Designing a minibinder for a WXG100 family protein

The starting design is a 76-residue minibinder whose three helices lie against a largely helical protein, the WXG100 family type VII secretion target from Pseudobutyrivibrio.

Target sequence: MSEKLSAQDGVVAISFTGVDDLATEMETLATTAQGLKDNLDELKGVLQNNWDDDAARGLLMKYDDFMSNINIITADIYAVRDWSRDTSSLFRATVNENAENVSNALGV

Starting binder sequence: EEEEEEEEEEEEEVFALFRRIAKHMRENDLGEFLDELYDAVSSPAFKGFKDPKKRERALELILEIKRSYREMRRRL

The binder's first helix runs along the target from I72 to W83. Its second helix and the adjoining loops cover target W51 and F66, and its third follows the target from E25 to N50. The interface is mostly hydrophobic, with salt bridges from binder R20, R57 and R75 to target D76, E42 and E25, respectively.

Every structure and binding outcome here is a computational prediction, not a measurement. Each step mutates the best binder so far, called the baseline.

What happens with E7W in the first helix and N28I in the loop after it?

Result: Predicted affinity is about the same, and the baseline stays. Unlike the glutamate, W7 makes steady contact, reaching target M1 and T87, while I28 keeps target F66 and adds N69 and I70. Losses elsewhere may offset this, since binder D29 leaves target F66 and binder Y69 leaves target L36.

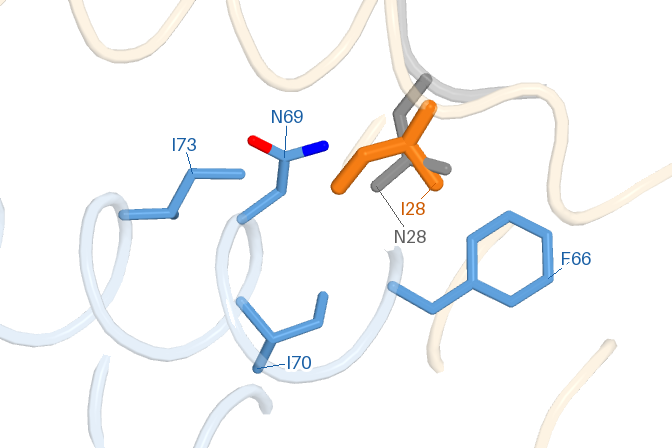
N28I beside target F66, N69, I70 and I73, with the old side chain gray, the new one orange and target residues blue. Here and below, any dashes link polar atoms that lie close in one sampled model; the text goes by what most predictions agree on, which may be fewer bonds.

How does the binder fare with F33V in the second helix and L61V in the third?

Result: It is predicted to bind far worse. In the baseline, F33 rests against target L59, K62 and F66, and L61 against target N39, E42 and L43. Valine is shorter and less suited to helices, so either site could suffer, but the variant cannot be placed reliably enough to tell.

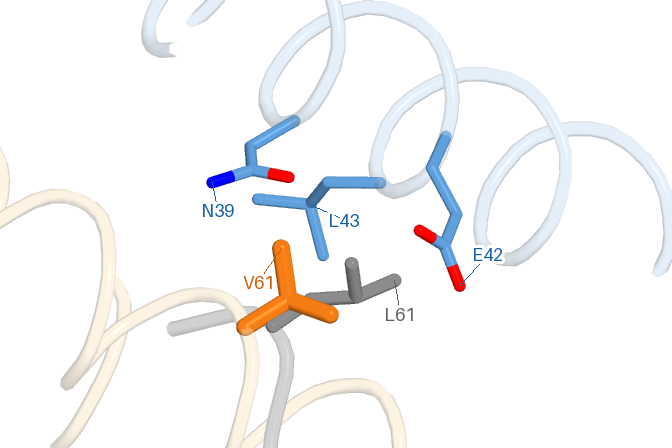
L61V with target N39, E42 and L43.

What about L30Q and F33W, both in the second helix?

Result: The variant ranks level with the baseline and is not kept. Q30 touches target F66 as the leucine does. W33, whose ring carries a hydrogen bond donor, bonds to the backbone of target L59 and lies against K62, Y63 and F66. Binder D29 loses target F66 while binder I65 and Y69 gain it, with no evident net benefit.

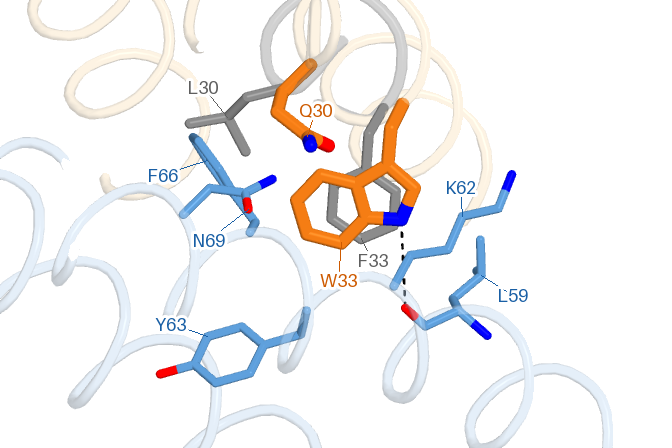
F33W and L30Q among target L59, K62, Y63, F66 and N69.

What do L17M and I21A do in the first helix?

Result: Predicted affinity hardly changes, so neither is adopted. M17 keeps target A79 and V80 but loses D76. Binder I21 sits against target D76 and I77, whereas the small alanine only grazes I73 and D76. The contacts do not explain why this thinning is tolerated.

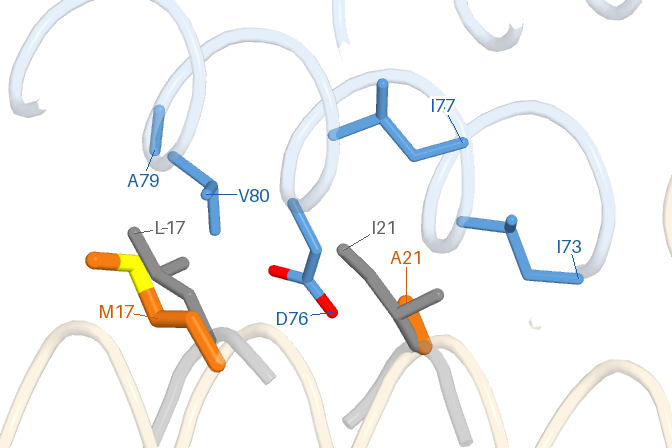
L17M and I21A facing target I73, D76, I77, A79 and V80.

Suppose the loop before the third helix takes G48M and F49T. What follows?

Result: The design ranks about the same, and the baseline holds. M48 settles against target N50, which the glycine only brushes. T49 keeps the backbone hydrogen bond to target N50 and adds another, but gives up V46 and L47, and binder V41 loses target W51. Polar gains may balance hydrophobic losses.

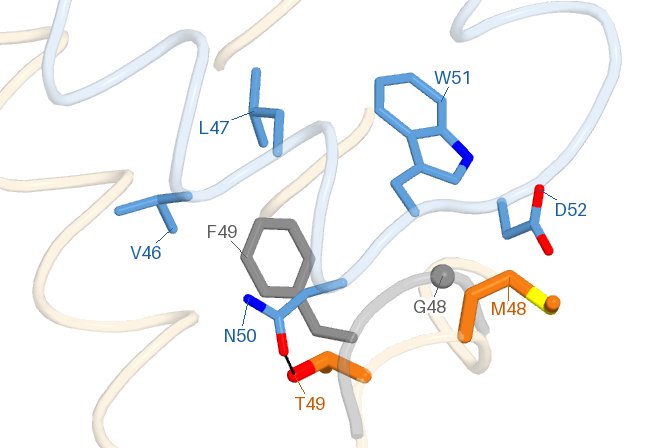
F49T and G48M near target V46, L47, N50, W51 and D52.

Where do L17E in the first helix and K54Y in the third leave the design?

Result: Predicted affinity is similar, and both are set aside. E17 loses target A79 and V80 and puts a negative charge beside target D76, normally a repulsive arrangement. Y54 keeps target N50 and extends to V46, which may compensate.

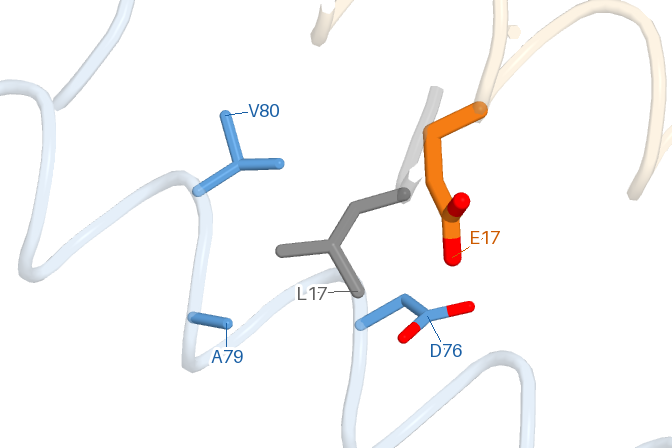
L17E beside target D76, A79 and V80.

What comes of E71D in the third helix and L76Y at the binder's tip?

Result: Predicted affinity decreases. Binder position 71 has no lasting target contact either way, and Y76 keeps target L29 while adding M26, so the contacts do not explain the decline. Aspartate's poor helix propensity or a hydroxyl in hydrophobic surroundings could be responsible.

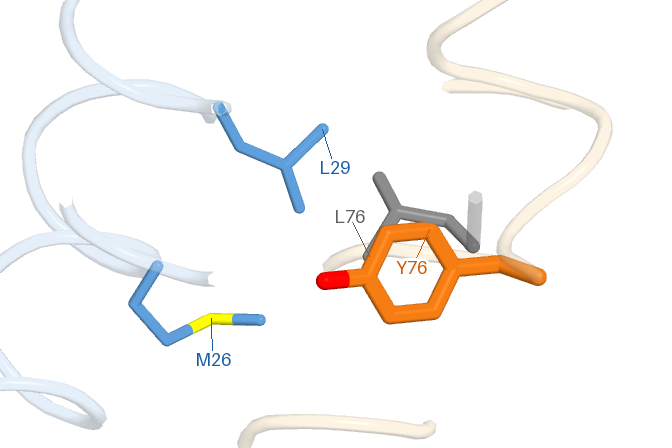
L76Y with target M26 and L29.

How about E7L and F18L in the first helix?

Result: The variant is predicted to bind better and becomes the baseline. L7 reaches target F91, where the glutamate has no steady partner. L18 retains target V80 but loses L22. Leucine suits both helices and nonpolar surfaces, which may help, although neither mutation can take the credit alone.

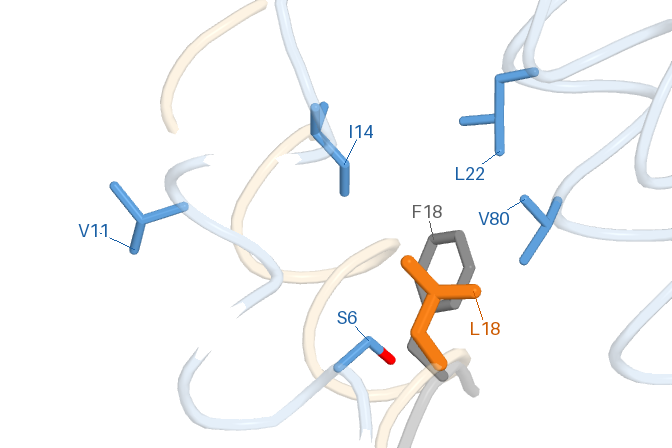
F18L among target S6, V11, I14, L22 and V80.

What if V14N in the first helix accompanies L61V in the third?

Result: Predicted affinity is far lower. In the baseline, V14 meets target V80 and W83, a nonpolar patch probably ill suited to asparagine, and L61 meets target N39, E42 and L43. No dependable arrangement emerges for the variant. Recurring in a steep decline makes L61V a suspect, but it is not tested alone.

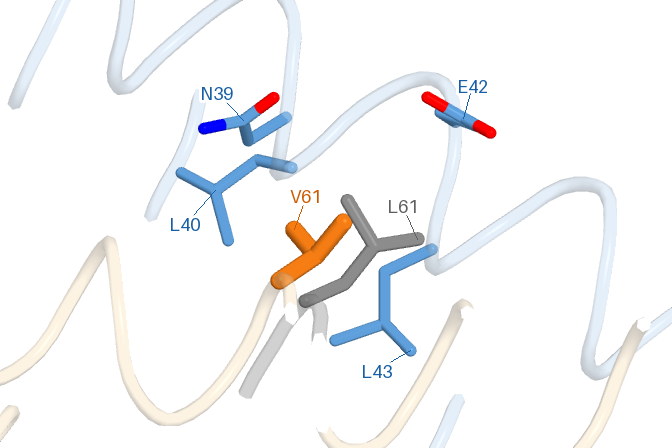
L61V with target N39, L40, E42 and L43, the variant overlaid on the earlier design's pose.

What is the effect of N28K in the first loop with I65E in the third helix?

Result: The design ranks worse. K28 trades a hydrogen bond to target N69 for a salt bridge with target D65. Binder E65 keeps target L36 and L40 but loses the isoleucine's contacts with N39 and L43, and binder L18, L61 and Y69 also shed contacts. Placing a charge among leucines plausibly costs more than the new polar interactions return.

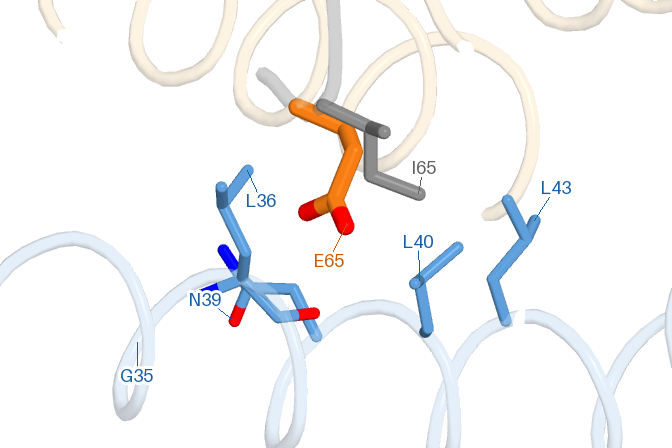
I65E facing target G35, L36, N39, L40 and L43.

How do E56A in the third helix and L76F at the tip compare with the baseline?

Result: Predicted affinity increases, and both are carried forward. Binder position 56 has no steady target contact before or after, and F76 touches target L29 just as leucine does, leaving the gain unexplained. Alanine may stabilize the helix, or the ring may cover L29 more fully without tyrosine's polar hydroxyl.

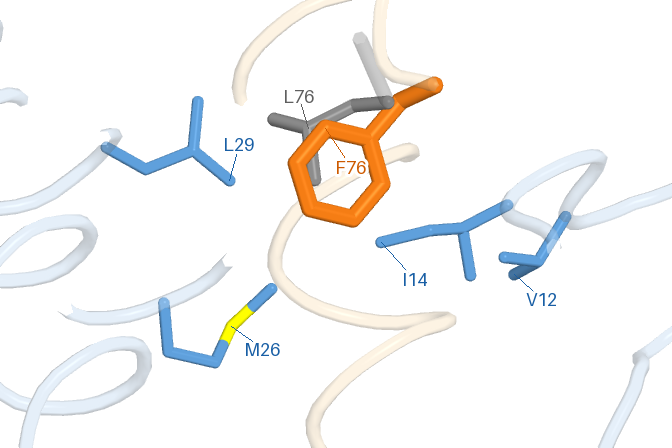
L76F near target V12, I14, M26 and L29.

What follows from A22L in the first helix and I62N in the third?

Result: The binder is predicted to bind worse. Binder A22 grazes target V11 and V12, and the larger leucine finds no lasting contact. Binder I62 rests on target L43, which asparagine scarcely reaches. Losing that hydrophobic support is a plausible cause, though A22L may contribute.

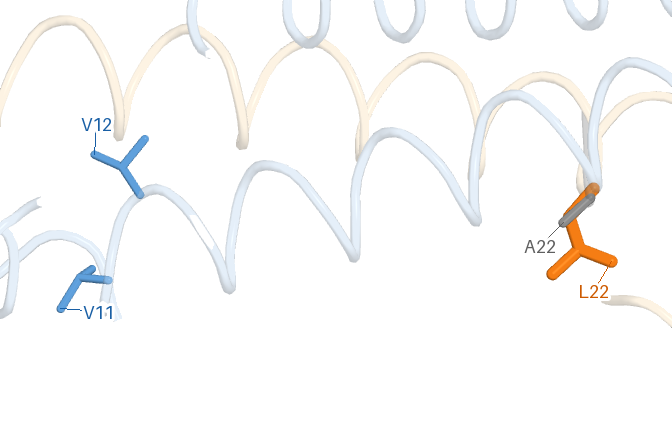
A22L beside target V11 and V12.

What do E10D and R20M change in the first helix?

Result: Predicted affinity is essentially unchanged, as is the baseline. D10 engages target W83 more than the glutamate does, while the uncharged M20 forfeits the salt bridge to target D76. Either that bridge contributes little or the other mutation makes up for it.

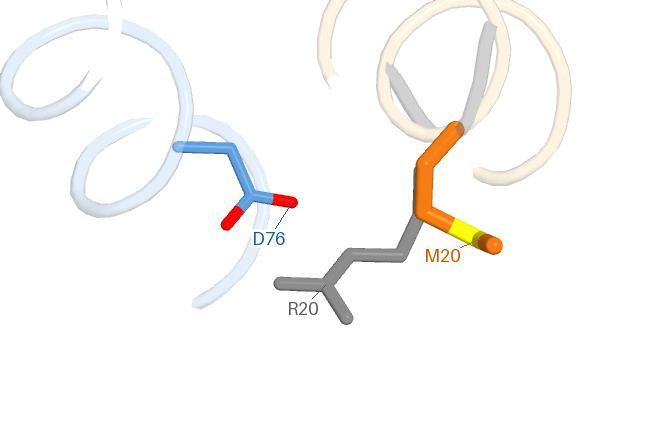
R20M with target D76.

And R26Q at the end of the first helix, with F49M in the second loop?

Result: This step ranks about even and is not retained. Binder position 26 only skims target V11 either way. The flexible M49 keeps target N50 and exchanges V46 and L47 for W51, while binder L37 loses target L47. This loop again seems to tolerate different side chains.

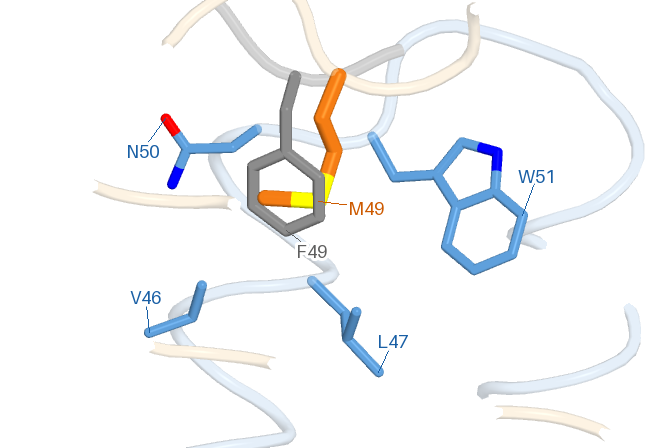
F49M among target V46, L47, N50 and W51.

What happens with F33W in the second helix and Y69W in the third?

Result: Predicted affinity is higher, making this the new baseline. W33 keeps target L59, K62 and F66, trades Y63 for L40, and hydrogen bonds to the L59 backbone. W69 retains target L36 and adds I70 and I73. Each broad ring now spans two target helices, which may explain the gain. F33W brings no benefit alongside L30Q, so Y69W or the pairing may matter, unless L30Q masks its effect.

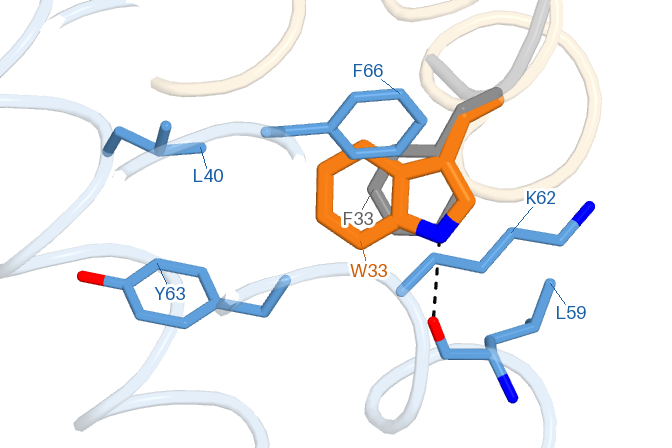
F33W with target L40, L59, K62, Y63 and F66.

How does the design respond to R26D in the first helix and L61M in the third?

Result: It ranks worse. Binder position 26 lacks steady contact in both versions, and M61 meets the same target N39, E42 and L43 as leucine. Elsewhere, binder N28 loses target F66 and binder W33 loses target L40. Methionine's different shape may disturb the fit, or the charge reversal may unsettle the binder.

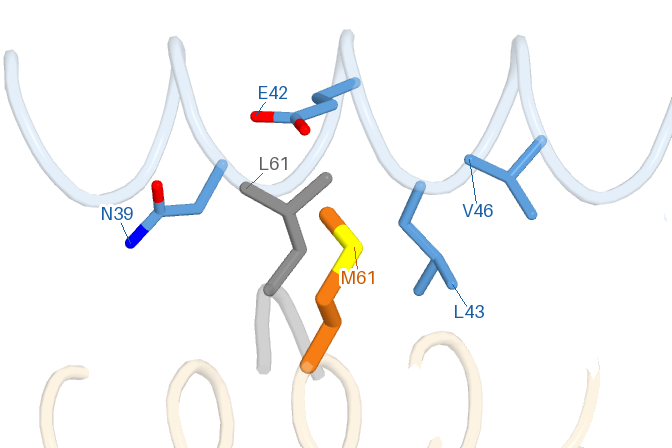
L61M beside target N39, E42, L43 and V46.

What if W33F and F76L restore the starting residues in the second helix and at the tip?

Result: Predicted affinity is lower, and the baseline stands. F33 keeps target L59 and F66 but loses L40, K62 and the hydrogen bond, which phenylalanine's ring cannot donate. L76 still touches target L29 and gains a backbone hydrogen bond with A13, apparently too little to compensate. The two reversions' effects cannot be separated.

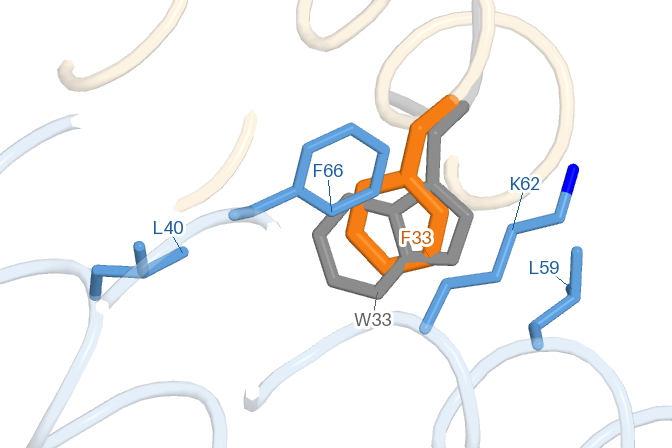
W33F with target L40, L59, K62 and F66.

The best design overall carries E7L, F18L, F33W, E56A, Y69W and L76F. It is predicted to bind far better than the start, with a confidently modelled interface.

Final binder sequence: EEEEEELEEEEEEVFALLRRIAKHMRENDLGEWLDELYDAVSSPAFKGFKDPKKRARALELILEIKRSWREMRRRF

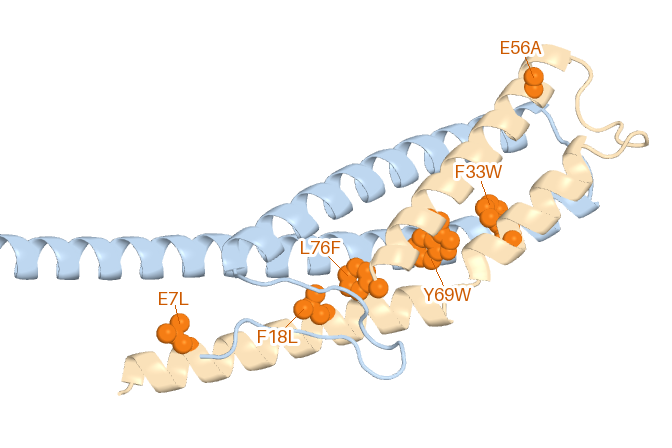
The whole final complex, with the target pale blue, the binder pale orange and side chains that differ from the start as orange spheres.

What, then, does this target want? The predictions favor a long hydrophobic face. On the binder's third helix, that means L61, I62 and I65 against the target stretch from L36 to L43. They also favor broad aromatics: binder W33 between target L40 and F66, bonded to the L59 backbone, binder W69 between target L36 and I70, and binder F76 on target L29. On the first helix, nonpolar V14 and L18 cover target V80. Binder L7 and A56 belong to favored pairs, though neither has a steady contact in the final complex.

Binder positions 17, 20, 21, 48, 49 and 54 appear more forgiving. The predictions disfavor designs with asparagine at binder position 14 or 62, glutamate at 65, valine or methionine at 61, or E71D with L76Y. Because the mutations come in pairs, each preference for a single residue remains an inference. Overall, the predictions favor keeping the hydrophobic face intact and well fitted over simply adding contacts or salt bridges.